# A helical minibinder against a response regulator receiver

The surface covered by this minibinder lay mainly along one helix of its target, a response regulator receiver from Bacteroidota. Nonpolar and aromatic side chains formed the middle of the site, acidic residues stood at either end, and a neighboring loop contributed a proline.

Target sequence: MPLPKKNFEVLIVDDDDMTVFLHQVYVKENEFHLDPKSFYNGKDAVEYFETYFNASKHYCVLLDINMPILNGWEFMDHIIEKGMNKNVSVIILTSSINTADREKAKHYDLVIDYIEKPLSSDYLSQLKTQDKMKAFF

Starting binder sequence: MSPRARRRAREGLPERERNRLFLRAAERIQRAYQLYKAGRISREEFKRRAIRIADELATDEQARELYRAFQ

The predicted pose of the binder on its target:
């Protein structure tokens, strides 16, 4: 039996308005989450966690790396520094795969995947079955 | 029937059906957006395709949300 969705949050963190819009539609219409939260830079996402983080919840973050103000690496560094990382699963979404970033991502324990944009219905279906996610589906 | 009238008529559909149609719209818009980002079509051609797709599949409310995302 799935756990209540109130213990599960999805964050979309990406500076591209159209990408955020499309990802919101995918997340909602594939029944991954009814109400994803969206942030257009890493600083606003960090502030959300600092204000609303709840250790009873799990957070799935669909994260772009290249953002203004505070980038995706700096965002994850903050989450780890605050000790929140055990409650957070990050999927890095990139415009193009590159070996250096893929290797760097391996050093972030909260990163569960590194994929190329855009999201797909097939990917979200697969993600629902992963160990960190399946309790909520 | 005008595009706006078609979009408003879809507001009367069951929520699950509205959502399914909008997911189809998003999939088609995403493909056009990829072409735009790759330099294969202009921003204006992307917008024209996105509007046509929304006219075919989206509610009027969903279309307005899409238009705000165009920036």
């Amino acid at each position: 039996m799935p756990l209540p969705k109130k213990n599960f949050e999805v964050l979309i963190v990406d500076d591209d308005d159209m990408t955020v819009f499309l990802h919101q539609v995918y997340v909602k219409e594939n029944e991954f989450h009814l109400d994803p939260k969206s942030f257009y830079n890493g600083k606003d996402a960090v502030e959300y966690f600092e204000t609303y983080f709840n250790a009873s919840k799990h957070y799935c973050v669909l994260l772009d790396i290249n953002m203004p103000i505070l980038n995706g690496w700096e965002f994850m560094d903050h989450i780890i520094e605050k000790g929140m990382n055990k409650n957070v699963s990050v999927i890095i979404l990139t415009s193009s795969i590159n070996t250096a970033d893929r290797e760097k991502a391996k050093h972030y324990d909260l990163v569960i995947d590194y994929i190329e944009k855009p999201l797909s219905s097939d990917y979200l279906s697969q993600l629902k079955t992963q160990d960190k996610m399946k309790a909520f589906f | 029937m005008s595009p706006r009238a078609r979009r408003r008529a879809r507001e009367g559909l069951p929520e699950r059906e509205r959502n399914r149609l909008f997911l189809r719209a998003a999939e088609r818009i995403q493909r056009a957006y990829q072409l735009y980002k790759a330099g294969r079509i202009s921003r204006e051609e992307f917008k024209r395709r996105a509007i046509r797709i929304a006219d075919e599949l989206a509610t009027d409310e969903q279309a307005r949300e899409l238009y705000r995302a165009f920036q």

The 71-residue binder laid its second helix along the site, from target Glu29 to Asp16, while its fourth helix covered target Met18 and Phe21. A script chose the changes, and each candidate was compared with the reference, the best design up to that point. All structures and shifts in binding described here were predicted by computation, and none was measured.

## Glutamine 30 to threonine

Binder Gln30, in helix 2, touched target Leu22 and Pro118 and hydrogen-bonded to Tyr26. When threonine was introduced, predicted binding improved, and the candidate became the reference. Thr30 kept the hydrogen bond and the proline contact but no longer reached target Leu22. A less flexible side chain may have made these contacts at lower cost, although they offered no clear explanation themselves.

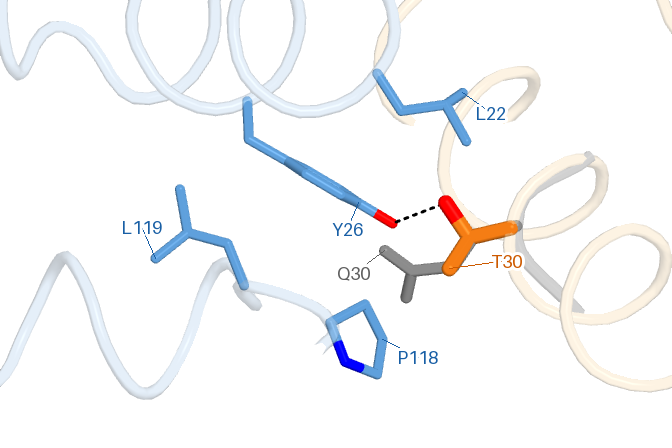
Glutamine 30 to threonine, with the old side chain in gray, the new one in orange, and target Leu22, Tyr26 and Pro118 in blue. These views use one predicted model apiece and draw its polar contacts as dashes; only those that persist from model to model count as bonds in the text.

## Isoleucine 29 to valine and threonine 30 to tyrosine

Binder Ile29 rested against target Leu22, and Thr30 bridged target Tyr26 and Pro118. With valine and tyrosine in their respective places, recognition was predicted to deteriorate sharply, so the reference stood. Val29 only grazed target Leu22, while Tyr30 met target Thr19, Leu22 and Pro118 without the hydrogen bond. Binder Gln34 also lost target Pro118, and binder Leu66 lost target Met18. The pair may have disturbed the surrounding fit, but neither change was tested alone.

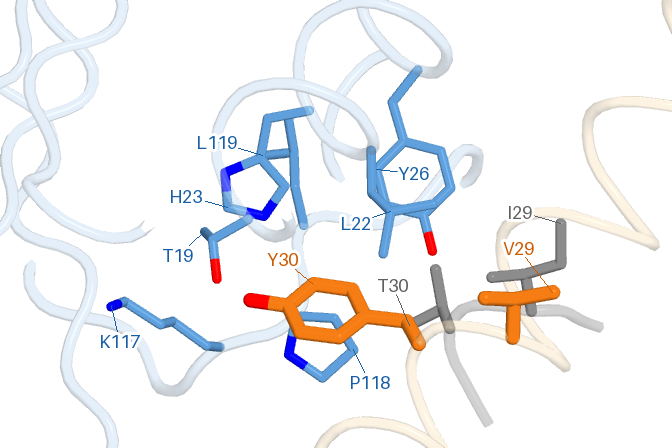
Isoleucine 29 to valine and threonine 30 to tyrosine, near target Thr19, Leu22, Tyr26 and Pro118.

## Leucine 23 to arginine

Binder Leu23, in helix 2, lay against target Tyr26 and Glu29. For arginine here, the model expected binding to fall steeply, and leucine was retained. The arginine could not be placed reliably, so no new contacts explained the loss. It may have been a poor substitute for a compact nonpolar group beside the aromatic ring.

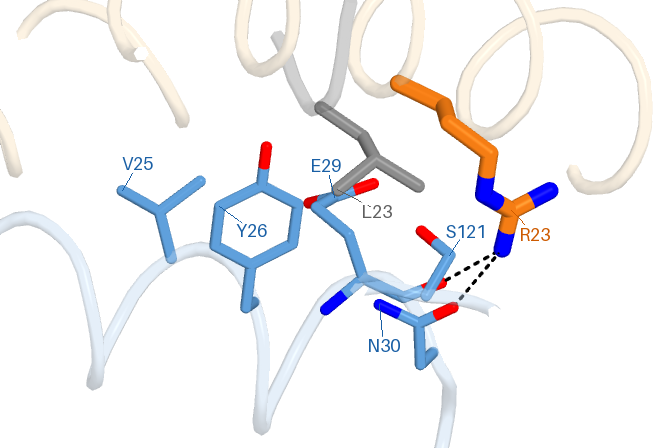
Leucine 23 to arginine, with target Tyr26, Glu29 and Asn30.

## Asparagine 19 to arginine

Binder Asn19, early in helix 2, hydrogen-bonded to target Glu29. Following the change to arginine, the modelled complex showed improved binding, and the change was carried forward. Arg19 lay along target Glu29 and formed a salt bridge with target Glu31, although binder Glu27 lost a hydrogen bond to target Ser121 that had appeared with Thr30. Greater reach and a complementary charge probably suited this acidic edge.

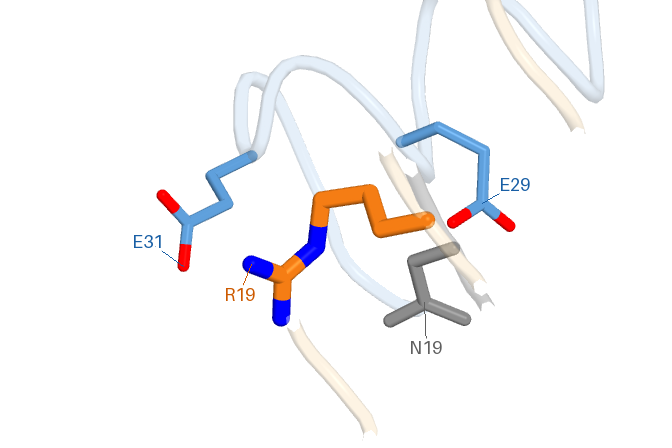
Asparagine 19 to arginine, beside target Glu29 and Glu31.

## Alanine 58 to methionine and alanine 69 to leucine

Binder Ala58, in a loop, had no consistent target contact, while Ala69 in helix 4 touched target Phe21. When methionine and leucine were introduced, computed binding improved, and both entered the reference. Met58 just brushed target Phe21, whereas Leu69 spread across target Asp17, Met18 and Phe21. Fuller coverage of this largely nonpolar patch was a likely reason, though the contributions could not be separated.

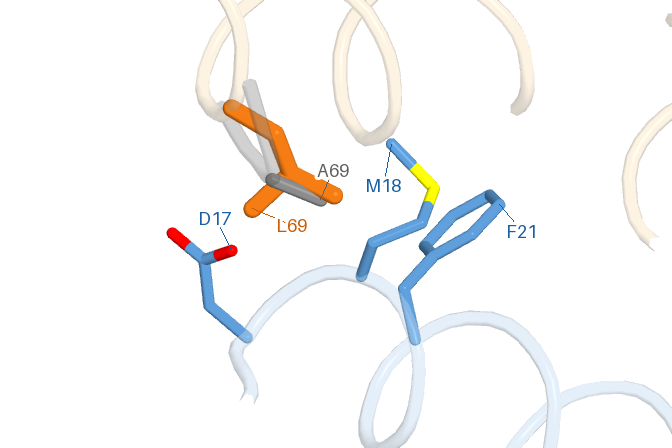
Alanine 69 to leucine, with target Asp17, Met18 and Phe21.

## Glutamate 65 to methionine

Binder Glu65, in helix 4, made only glancing contact with target Phe21. With methionine substituted, recognition was expected to continue essentially unaltered, and the reference stayed. Met65 was equally marginal, suggesting that a nonpolar group here buried little additional surface.

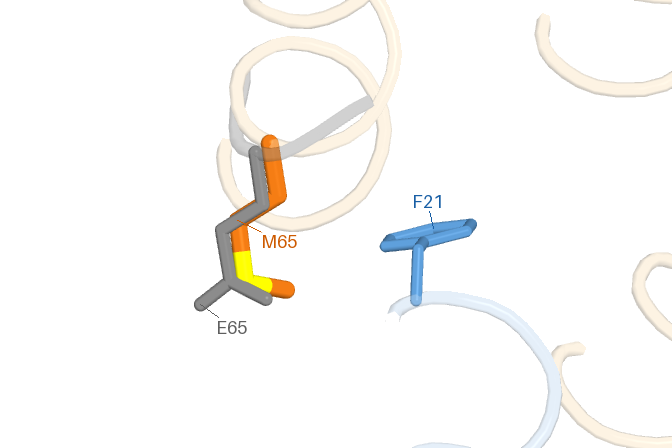
Glutamate 65 to methionine, near target Phe21.

## Arginine 19 to lysine

Binder Arg19 touched target Glu29 and paired with target Glu31. For lysine, the model expected binding to hold, and arginine was kept. Lys19 made its salt bridge with target Glu29 instead, so either glutamate appeared able to partner a long basic side chain.

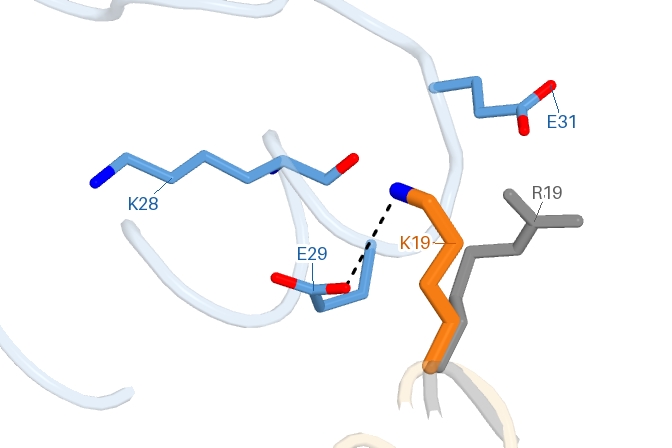
Arginine 19 to lysine, with target Lys28, Glu29 and Glu31.

## Alanine 9 to arginine and lysine 37 to arginine

Binder Ala9, in helix 1, made no regular contact, while Lys37 in helix 2 formed a salt bridge with target Asp16. Following the change of both to arginine, the complex showed much the same predicted binding, and neither was adopted. Arg9 found no lasting partner and Arg37 preserved the bridge, which probably left the interface chemistry equivalent.

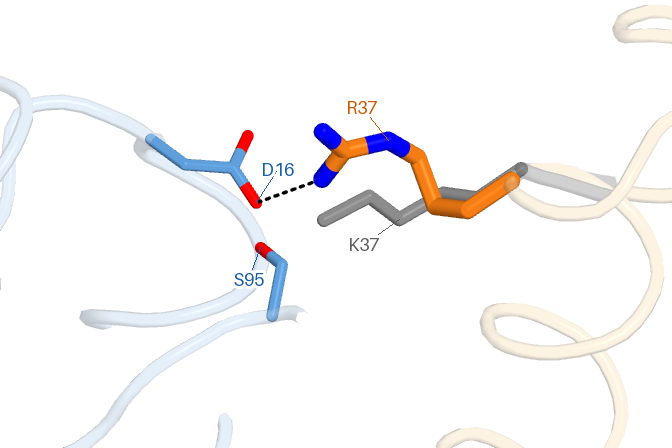
Lysine 37 to arginine, near target Asp16 and Ser95.

## Phenylalanine 46 to methionine

Binder Phe46 reached from helix 3 to target Met18. When methionine was introduced, predicted binding held steady, and the reference remained. Met46 had no persistent target contact. The loss may have mattered little because other binder residues also surrounded target Met18.

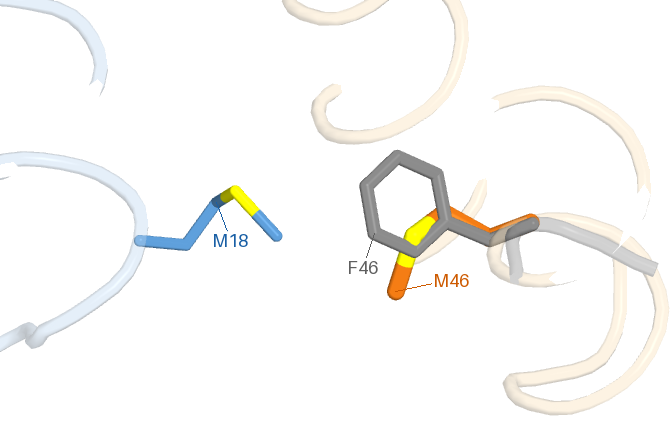
Phenylalanine 46 to methionine, with target Met18.

## Phenylalanine 22 to asparagine and threonine 30 to tryptophan

In helix 2, binder Phe22 covered target Phe21, Val25 and Glu29, and Thr30 engaged target Tyr26 and Pro118. With asparagine and tryptophan substituted, recognition was predicted to stay about level, and the pair was set aside. Asn22 hydrogen-bonded to target Glu29, and Trp30 lay against target Leu22, Lys117 and Pro118.

Elsewhere, binder Gln62 gained contact with target Phe21 and Val25, but binder Glu15 approached the like-charged target Glu31. The backbone hydrogen bond between binder Ala26 and target Tyr26 disappeared, as did the contact of binder Gln34 with target Pro118. Gains and losses may have cancelled. Since tryptophan was accommodated, bulk alone seemed unlikely to explain the earlier tyrosine candidate.

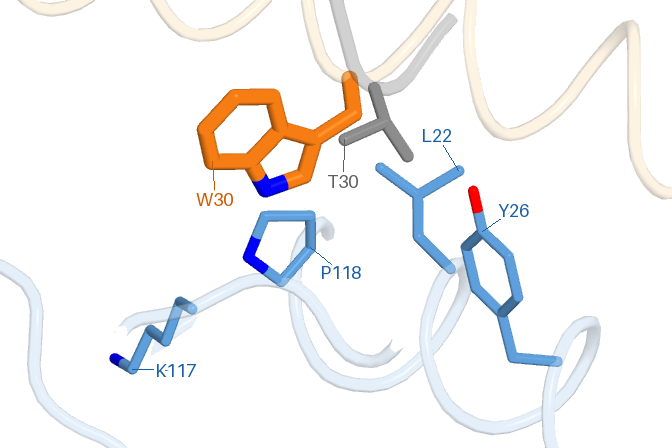
Threonine 30 to tryptophan, among target Leu22, Tyr26, Lys117 and Pro118.

## Threonine 30 to glutamine

Binder Thr30 hydrogen-bonded to target Tyr26 and touched target Pro118. For a return to glutamine, the model expected binding to hold, and threonine stayed. Gln30 met target Leu22 and Pro118 without that bond, while binder Ala26 lost its backbone bond to target Tyr26 and binder Gln34 lost the proline. The contacts did not explain the tie, but threonine's earlier advantage may have depended on the surrounding sequence.

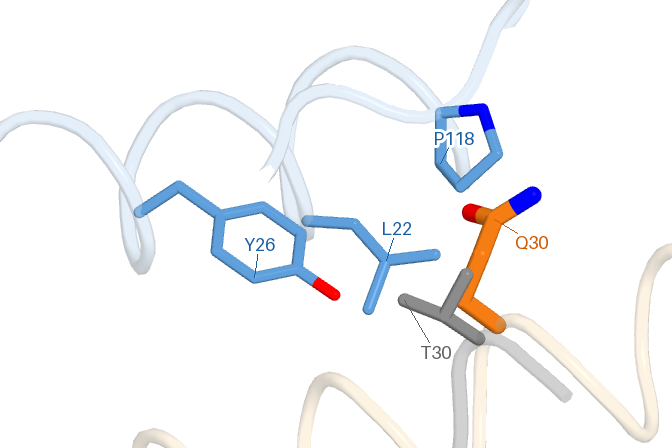
Threonine 30 to glutamine, with target Leu22, Tyr26 and Pro118.

## Leucine 66 to asparagine

Binder Leu66, in helix 4, sat against target Met18 and Phe21. Following the change to asparagine, the modelled complex showed severely impaired binding, and leucine was retained. The binder shifted, bringing Asn66 to target Val25 and binder Tyr33 to target Thr19 and Leu22. Binder Phe22 lost target Phe21, and binder Leu23 lost target Tyr26 and Asn30. An amide is costly to bury without hydrogen-bond partners, which probably made it unsuitable for this nonpolar patch.

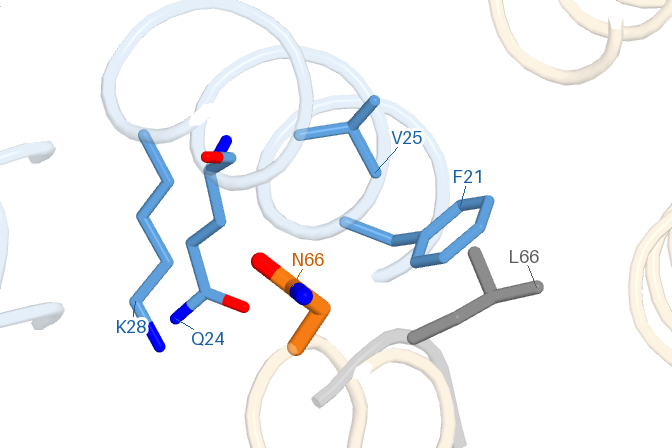
Leucine 66 to asparagine, with the old binder laid onto the new pose near target Phe21, Gln24, Val25 and Lys28.

## Arginine 19 to methionine and phenylalanine 22 to isoleucine

Binder Arg19 engaged target Glu29 and Glu31, and Phe22 spanned target Phe21, Val25 and Glu29. When methionine and isoleucine were introduced, computed binding scarcely moved, and the reference stood. Met19 touched both glutamates, whereas Ile22 reached only target Glu29. Binder Arg16 took over the salt bridge to target Glu31, binder Met58 met target Val25, and binder Glu27 gained a backbone hydrogen bond with target Tyr26. These adjustments may have compensated for the losses.

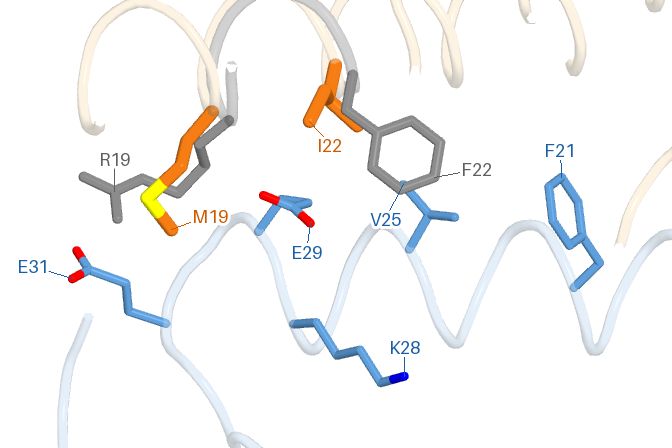
Arginine 19 to methionine and phenylalanine 22 to isoleucine, with target Phe21, Val25, Glu29 and Glu31.

## Threonine 30 to serine

Binder Thr30 contacted target Tyr26 and Pro118. With serine in its place, recognition was expected to continue much as before, and threonine was kept. Ser30 preserved the hydrogen bond to the tyrosine but lost the proline, suggesting that threonine's methyl group contributed little.

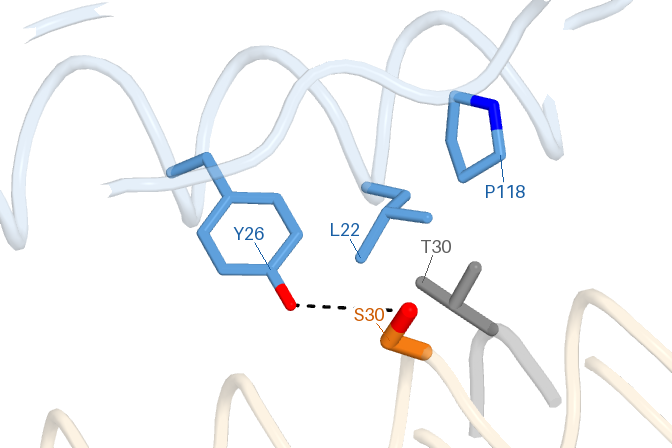
Threonine 30 to serine, near target Leu22, Tyr26 and Pro118.

## Isoleucine 29 to valine and glutamine 34 to alanine

Along helix 2, binder Ile29 touched target Leu22, and Gln34 touched target Pro118. For valine and alanine together, the model expected binding to hold, and neither was carried forward. Val29 still reached the leucine, while Ala34 had no stable contact. This tolerance suggested that the earlier valine and tyrosine candidate had suffered from the tyrosine or from the combination.

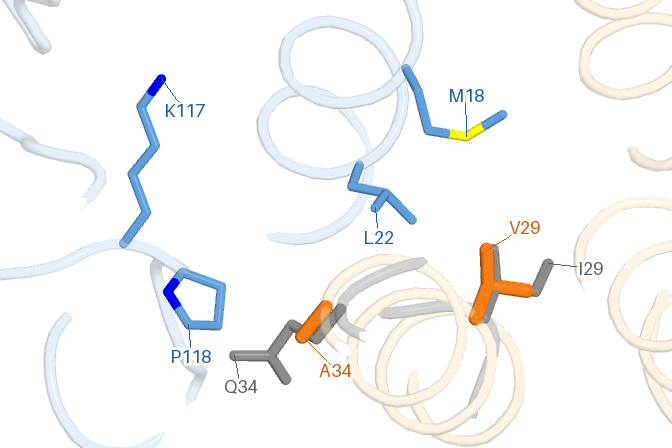
Isoleucine 29 to valine and glutamine 34 to alanine, with target Met18, Leu22 and Pro118.

## Lysine 37 to threonine

Binder Lys37 paired with target Asp16. Following the change to threonine, the complex showed essentially unchanged predicted binding, and lysine remained. Thr37 made no lasting contact. The salt bridge was apparently dispensable, perhaps because water competes well for charged groups at the rim of an interface.

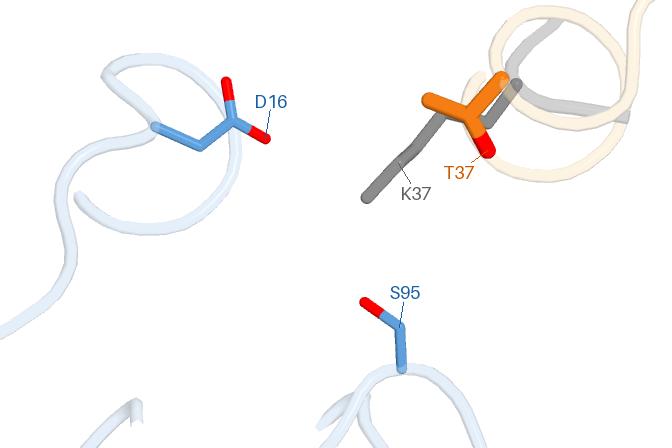
Lysine 37 to threonine, with target Asp16 and Ser95.

## Phenylalanine 22 to leucine and glutamate 27 to lysine

Binder Phe22 lay over target Phe21, Val25 and Glu29, and Glu27, also in helix 2, leaned on target Tyr26. When leucine and lysine were introduced, predicted binding held steady, leaving the reference in place. Leu22 retained target Val25 and Glu29, while Lys27 only skimmed target Tyr26 and Ser121. Neither the aromatic ring nor the negative charge appeared essential.

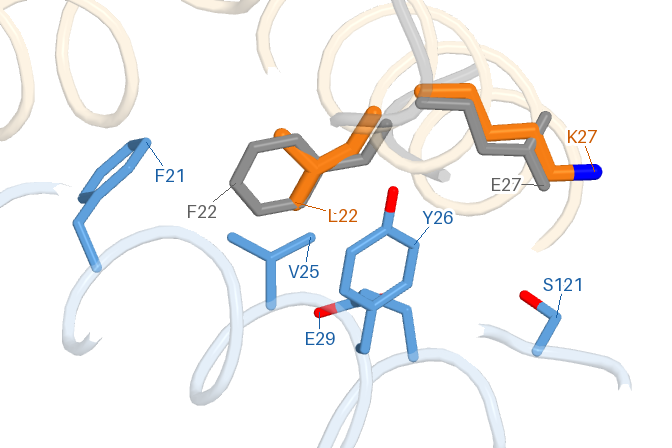
Phenylalanine 22 to leucine and glutamate 27 to lysine, near target Val25, Tyr26, Glu29 and Ser121.

## Glutamate 27 to aspartate

Binder Glu27 rested against target Tyr26. With aspartate substituted, recognition was predicted to remain about the same, and glutamate was retained. Asp27 made backbone and side-chain hydrogen bonds with the tyrosine, which may merely have balanced the lost packing.

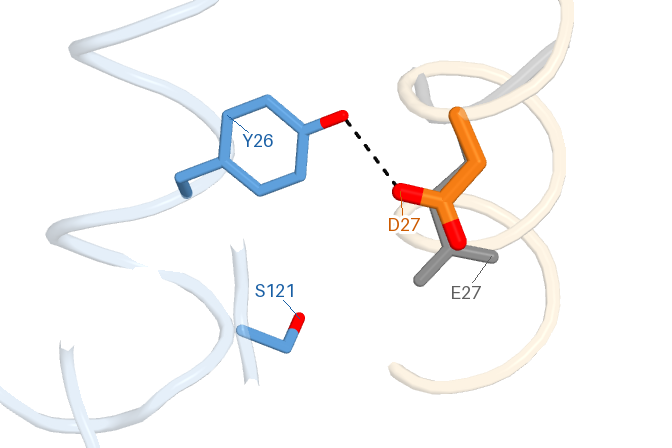
Glutamate 27 to aspartate, with target Tyr26 and Ser121.

## The resulting design and the preferences of the target

The best design combined asparagine 19 to arginine, glutamine 30 to threonine, alanine 58 to methionine and alanine 69 to leucine. Its predicted binding was far better than that of the starting binder, and its interface was modelled with confidence.

Final binder sequence: MSPRARRRAREGLPERERRRLFLRAAERITRAYQLYKAGRISREEFKRRAIRIADELMTDEQARELYRLFQ

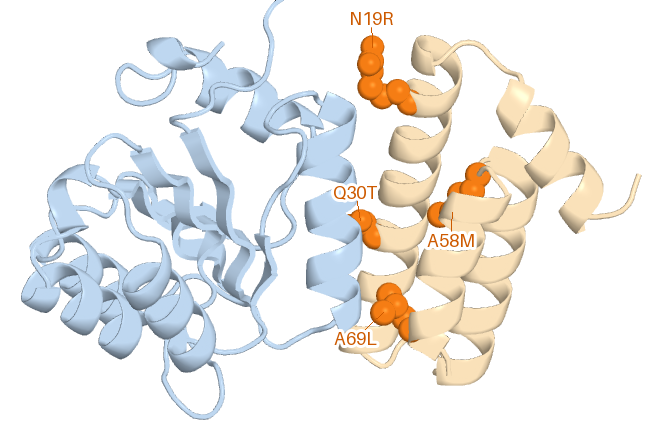
The whole final complex, with the target in pale blue, the binder in pale orange, and side chains that differ from the start as orange spheres.

The predictions favored nonpolar coverage of target Met18 and Phe21, supplied by binder Leu66 and extended by Leu69, which arrived together with Met58. They also favored binder Leu23 against target Tyr26 and a long side chain at position 19 beside target Glu29 and Glu31. Arginine and lysine both served there, as did methionine in a candidate where binder Arg16 supplied the salt bridge. Binder Tyr33 and Phe70 also contacted target Met18, but their importance was untested.

Binder position 30 accepted threonine or serine hydrogen-bonded to target Tyr26, although that bond was not indispensable. Positions 22, 27, 34, 37, 46 and 65 tolerated the substitutions tried, some only tested in pairs. The predictions argued most strongly against polar asparagine at position 66, charged arginine at position 23, and tyrosine at position 30 combined with valine at position 29.